User: The target is a nuclease-like protein: MATETIRIDKSTEKVVRIIDGDTFEINGGIKVRLIGIDTPEMKNRNMTIDCFALEAKQKLESLLVGKEVFLIKDVSETDKYGRLLRYAFLGDEMINDTLVKGGYAKISTFPPDVKFKDQLLVSERQARESNSGLWSTCE

The starting nanobody, numbered sequentially, is: QVQLQESGGGLVQAGGSLRLSCAASGNIEALLVMGWYRQAPGKEREFVAAIQRSGSTNYADSVKGRFTISRDNAKNTVYLQMNSLKPEDTAVYYCASGPYDYWGQGTQVTVSS

Computed backbone of the complex, before any changes:
Amino acid sequence: MATETIRIDKSTEKVVRIIDGDTFEINGGIKVRLIGIDTPEMKNRNMTIDCFALEAKQKLESLLVGKEVFLIKDVSETDKYGRLLRYAFLGDEMINDTLVKGGYAKISTFPPDVKFKDQLLVSERQARESNSGLWSTCE
Amino acid sequence: QVQLQESGGGLVQAGGSLRLSCAASGNIEALLVMGWYRQAPGKEREFVAAIQRSGSTNYADSVKGRFTISRDNAKNTVYLQMNSLKPEDTAVYYCASGPYDYWGQGTQVTVSS
């Protein structure tokens, strides 16, 4: 058996503030958009707040503000707005999945960034079946 | 880099049980998510179950209630306990680790009626 020392090539980033339930800012003014999920909008086209949008933002705040996260890219580096496209891990837990399981986000996947699509899909079904979060409140 | 080694496959009668193991070696800190996929002849590979280092789990509908995924972080090993096996569970089962770029060689599970 080969005995190879493999270095962990990941770094943590400190979360400075939350922009909405699927978007946050890290040191340096850099925005991160969570891959594979979509939270209700704090301001939609009609300048109104979607149902459960504040709850999703507040949930992400409670999880991440002032914390360090591991950011894992899929295929794409950034979206058309220049935000980093990432999965975020707080310690050993994927926050994208936490938000979906809690009913704070719906699955929203777009090729080529579909690495965890299967996991997120079953998490959404679990949240819907248990009437979690937006699935009970927002009809 | 990570290496994944599956074991525990075999032939079993419908209604029986098997326990698959997946031992990981190498850069174990990169093993944030581990899971199982399966592929039956002539079909696309499908998701079976996943477990995060935190212990959080997810199951495909077709196996929920019958299969249990578990993880021993000290041994870097993931297990799939498969109960109440059906002929449609017949497939090659692959261990995968996150972000799903590492795959084992697969282990055959055959469920006879």

Reply: All structures and binding effects here are computed predictions, not measurements.

User: The first round is N27D in the binder's CDR1, where N27 only grazes target I6 and R7. What is the expected affinity change?

Reply: A predicted increase, so N27D enters the working design. D27 makes no lasting contact with the target, so contacts don't explain the gain.

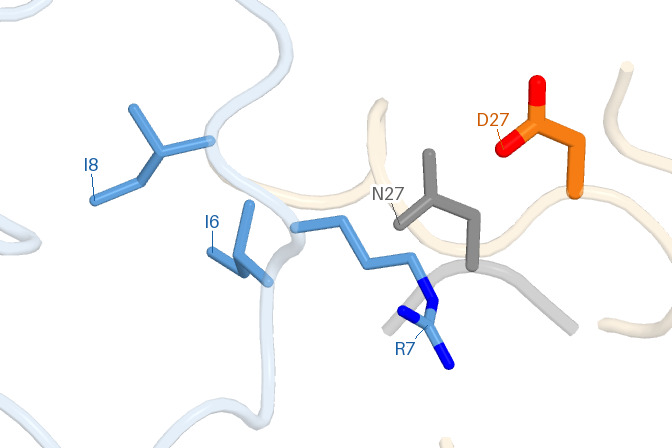
N27D near target I6, R7 and I8, with the old side chain gray, the new one orange and target residues blue. In every panel, a dashed line is a polar contact in that particular model; the description keeps to bonds found in a majority of the models.

User: In CDR2, S56 hydrogen-bonds to target E93. I only have budget for swaps that improve binding. Does S56Y qualify?

Reply: It doesn't; predicted binding falls sharply. No reliable binding pose emerges, perhaps because tyrosine is too long to place its hydroxyl where serine does.

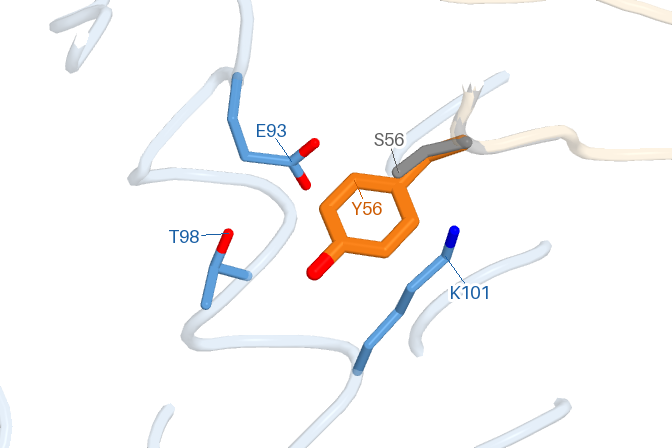
S56Y overlaid on the earlier pose, near target E93, T98 and K101.

User: L32 in CDR1 rests against target F89, and the backbone of T57 in CDR2 hydrogen-bonds to target K101. Is L32N+T57P expected to increase affinity?

Reply: No; a large decrease is expected, with no convincing complex. Asparagine removes a hydrophobic contact and proline may distort the backbone, but this round cannot separate the two.

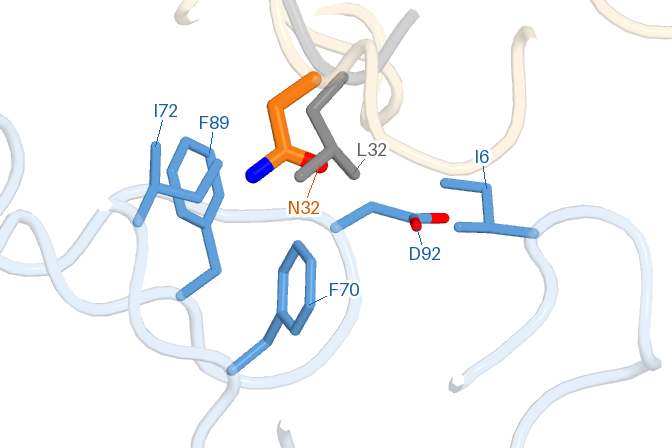
L32N overlaid on the earlier pose, near target F70, I72 and F89.

User: What change is expected from L32F, which replaces that same leucine against target F89?

Reply: None to speak of, so L32 stays. F32 reaches target F70 and I72 as well as F89, but the wider contact brings no predicted benefit.

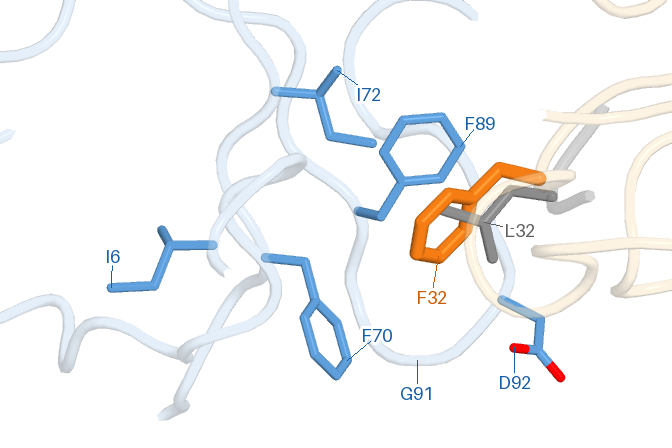
L32F beside target F70, I72 and F89.

User: S54 in CDR2 lies against target D92 and E93, with a backbone-to-backbone hydrogen bond to D92 and another hydrogen bond to E93. Does S54K make my budget?

Reply: It doesn't; modelled binding drops steeply, and the binder finds no dependable placement. Lysine might seem suited to acidic neighbors, but this site probably needs serine's compact hydrogen-bonding geometry.

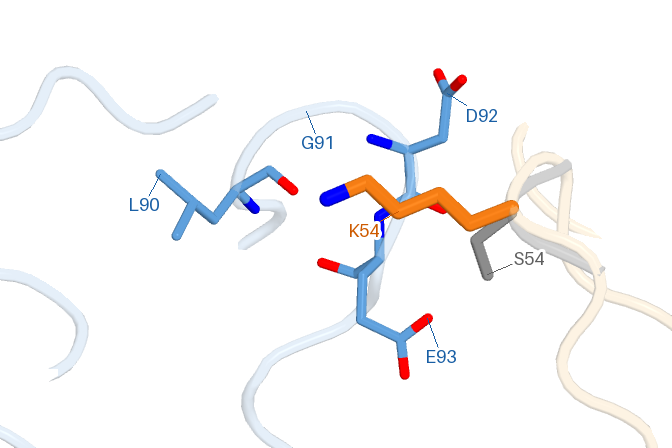
S54K overlaid on the earlier pose, near target D92 and E93.

User: Q52 in CDR2 hydrogen-bonds to target D97 and the backbone of target M94. Should Q52K raise affinity?

Reply: No; a large decrease is expected. The pose becomes uncertain, possibly because lysine cannot bridge those two partners as glutamine's amide does.

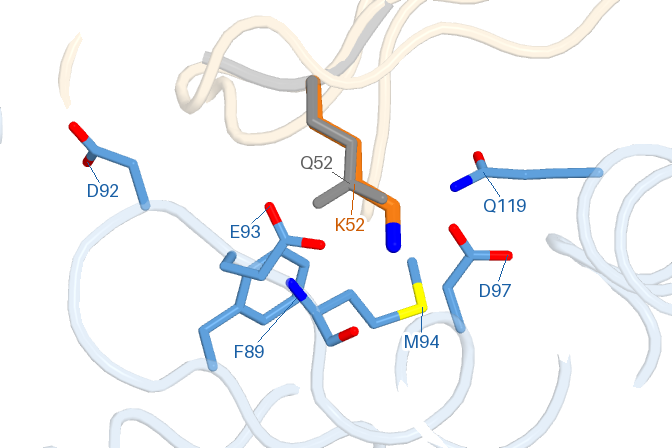
Q52K overlaid on the earlier pose, near target M94 and D97.

User: N58 in CDR2 contacts target Q119 and V122, hydrogen-bonding to the Q119 backbone and target S123. Y100 in CDR3 just brushes target K115. What is expected of N58D+Y100T?

Reply: A large predicted decrease, with no well-defined pose. N58 has more contacts to lose, and aspartate lacks its side-chain hydrogen-bond donor, but either swap could be responsible.

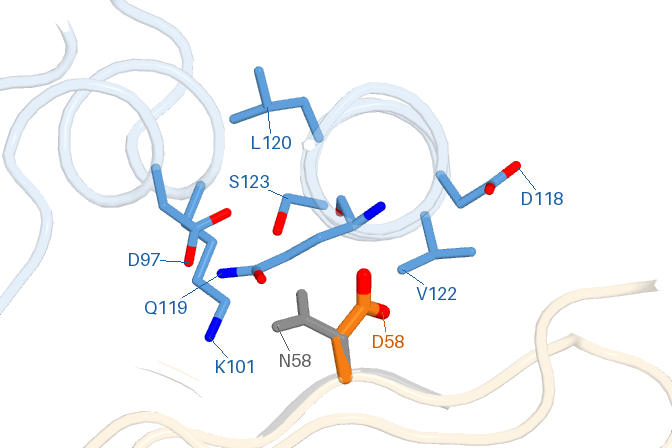
N58D overlaid on the earlier pose, near target Q119, V122 and S123.

User: Does L32N alone, replacing the leucine against target F89, qualify for my budget?

Reply: It doesn't; predicted binding is far weaker, and no reliable pose appears. This swap is damaging even without T57P. Since phenylalanine is tolerated here, the target patch seems to need a hydrophobic partner.

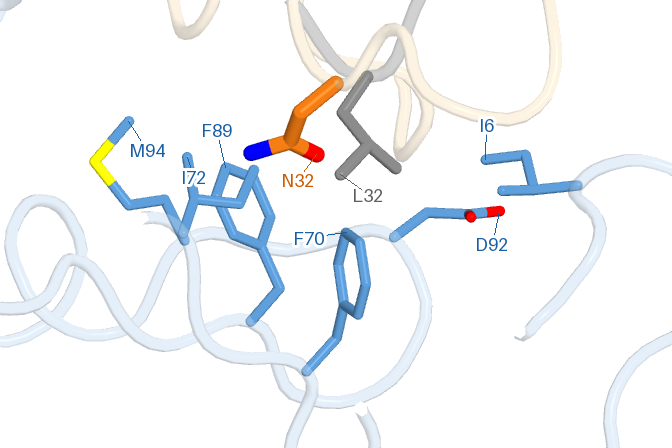
L32N overlaid on the earlier pose, near target I72, F89 and M94.

User: G98 in CDR3 hardly reaches target F116. Is G98L expected to increase affinity?

Reply: Yes, an increase is expected, and G98L joins the working design. L98 settles against target F116, probably filling space that glycine leaves empty. The gain comes although binder Y37 loses its hydrogen bond to target D118.

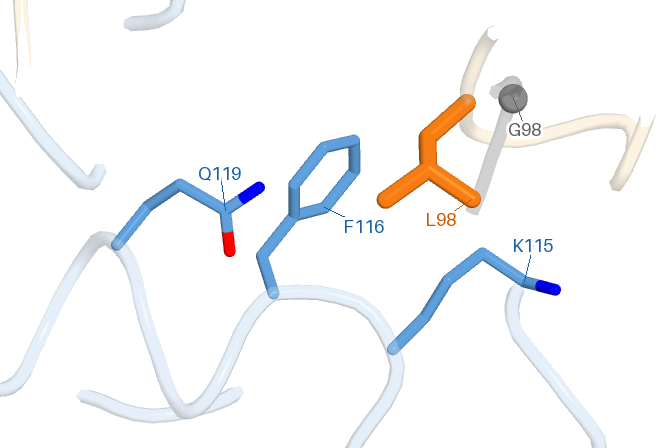
G98L beside target K115, F116 and Q119.

User: What change is expected from S54R, at the serine hydrogen-bonded to target D92 and E93?

Reply: A large predicted decrease. R54 still touches both residues but makes neither hydrogen bond, and binder S56 switches its bond from target E93 to K101. As with lysine, positive charge apparently cannot replace a close fit.

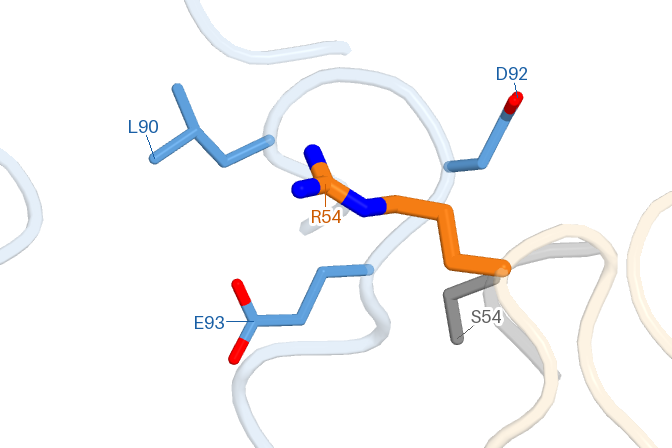
S54R beside target L90, D92 and E93.

User: In CDR3, L98 touches target F116, while P99 touches target I72, K115 and F116 and hydrogen-bonds to K115 through its backbone. Is L98I+P99I worth my budget?

Reply: It is; predicted binding goes up, and both swaps enter the working design. I98 stays on target F116. I99 keeps the backbone bond and sits against target I72, F89 and F116, plausibly covering this hydrophobic patch better.

Elsewhere, binder E29 gains contact with target F70 and binder Q52 with target M94, while binder D101 loses its salt bridge to target K115. Neither swap can take the credit alone.

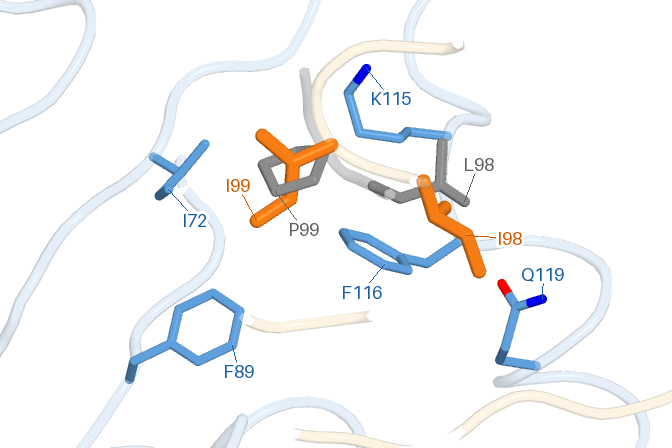
L98I+P99I beside target I72, F89, K115 and F116.

User: Binder N58 now lies against target Q119 and V122 and hydrogen-bonds to target S123. Should N58T increase affinity?

Reply: No; a decrease is expected. T58 keeps only the V122 contact, probably because threonine has less reach. Binder Q52 also stops packing against target M94, and new contacts from binder Y100 and Y102 to target I6 don't compensate.

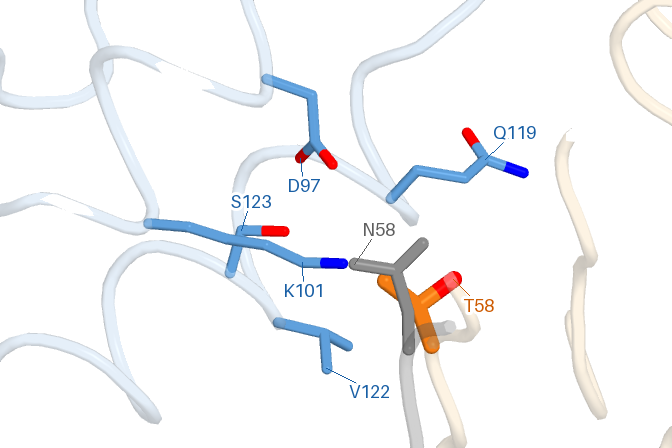
N58T beside target Q119, V122 and S123.

User: What change is expected from S54D, again at the serine bonded to target D92 and E93?

Reply: A large predicted decrease, with no credible pose. Those two acids probably repel aspartate. Since lysine and arginine also fare badly, the preference seems to concern serine's size and hydroxyl as well.

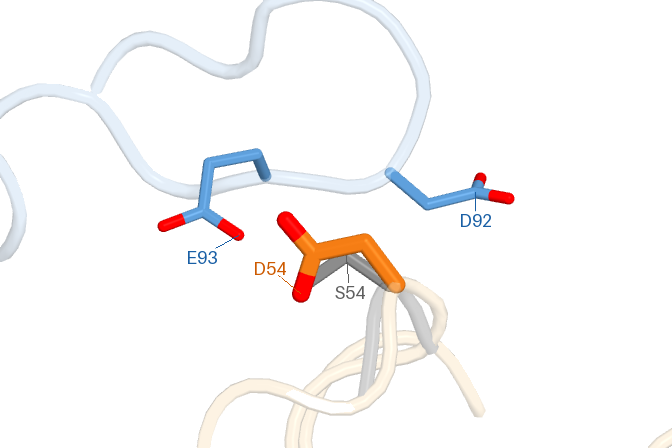
S54D overlaid on the earlier pose, near target D92 and E93.

User: Binder N58 meets target Q119, V122 and S123, and binder I98 meets target F116. Does N58R+I98V qualify for my budget?

Reply: It doesn't; computed binding falls sharply. R58 keeps the V122 contact and S123 hydrogen bond and adds a salt bridge to target D97, while V98 still touches F116. However, position 58 leaves target Q119, binder Q52 loses its packing against target M94, and binder E29 trades its salt bridge with target K10 for contact with I72. Arginine's bulk or valine's smaller surface may unsettle the fit, but the cause isn't isolated.

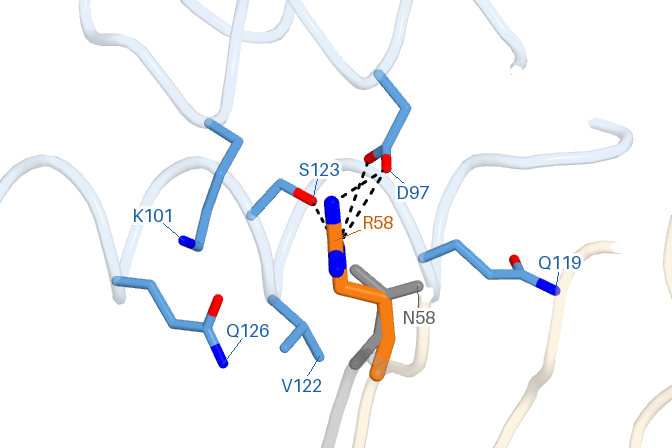
N58R beside target D97, Q119, V122 and S123.

User: Is I98D, at the isoleucine against target F116, expected to increase affinity?

Reply: No; a large decrease is expected. D98 still touches F116 and hydrogen-bonds to target Q119, but the binder shifts. Its Y37 loses a hydrogen bond to Q119, and its E29 leaves target K10. Burying a charge against an aromatic ring is probably costly.

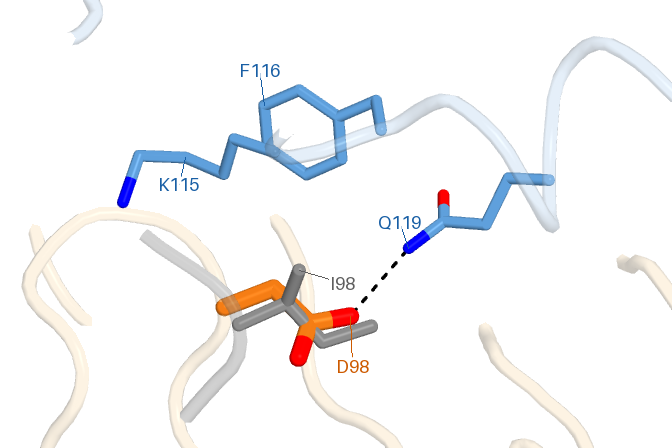
I98D beside target K115, F116 and Q119.

User: Binder L32 now contacts target F70 and F89, and R53 in CDR2 forms a salt bridge with target D92. What change is expected from L32F+R53P?

Reply: A predicted decrease. F32 adds contact with target K10, while binder E29 loses its packing against target K10 and F70. P53 touches D92 without the salt bridge. R53P is the likelier cause, since L32F alone is neutral, though that comparison uses an earlier design.

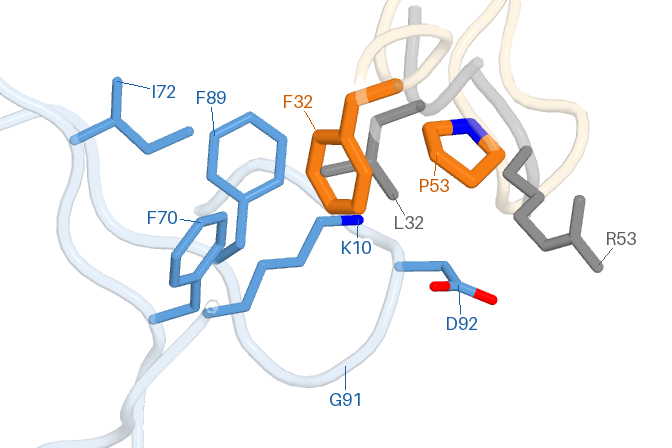
L32F+R53P beside target K10, F70, F89 and D92.

User: Binder Q52 hydrogen-bonds to target M94 and D97, and the backbone of binder T57 to target K101. Does Q52D+T57F earn a place in my budget?

Reply: It doesn't; predicted binding is far weaker. The binder adopts a different pose, with D52 against target F110 and F57 only skimming it. Repulsion between D52 and target D97 could disfavor the original pose, though T57F may also contribute.

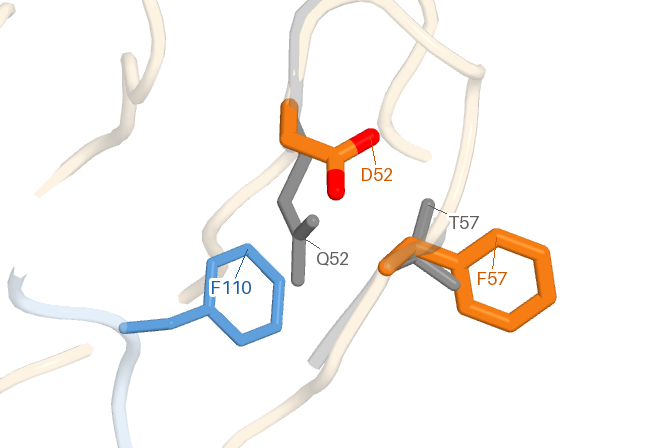
Q52D+T57F near target F110, with the old binder overlaid on the new pose.

User: Which design comes out best?

Reply: The working design carrying N27D+G98I+P99I, which has a confidently modelled interface and is predicted to bind far better than the start: QVQLQESGGGLVQAGGSLRLSCAASGDIEALLVMGWYRQAPGKEREFVAAIQRSGSTNYADSVKGRFTISRDNAKNTVYLQMNSLKPEDTAVYYCASIIYDYWGQGTQVTVSS

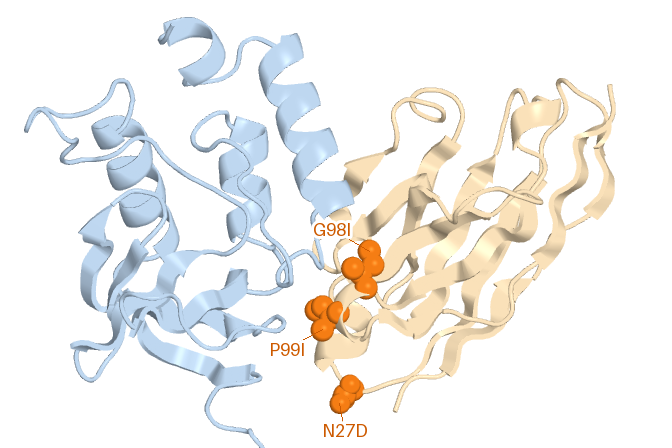
The final complex, with the target pale blue, the binder pale orange and side chains that differ from the start as orange spheres.

User: What does this target want from a binder?

Reply: The predictions favor hydrophobic side chains at binder positions 32, 33, 98 and 99, covering target F70, I72, F89 and F116. Leucine or phenylalanine serves at 32, and paired isoleucines do best among the combinations tried at 98 and 99.

They also favor keeping CDR2's polar contacts: Q52 to target M94 and D97, R53 to target D92, S54 to target D92 and E93, S56 to target E93, the T57 backbone to target K101, and N58 to target S123. Binder E29 and D61 add salt bridges to target K10 and R125, and binder Y37 and F47 meet the target helix around Q119, though no swap tests these four. Aspartate is favored at binder position 27 for unclear reasons.

The predictions argue against asparagine at 32, aspartate at 98, charged replacements at 52 or 54, a bulky ring at 56 and a shorter side chain at 58. An opposite charge or an extra contact is not enough when it disturbs the existing fit.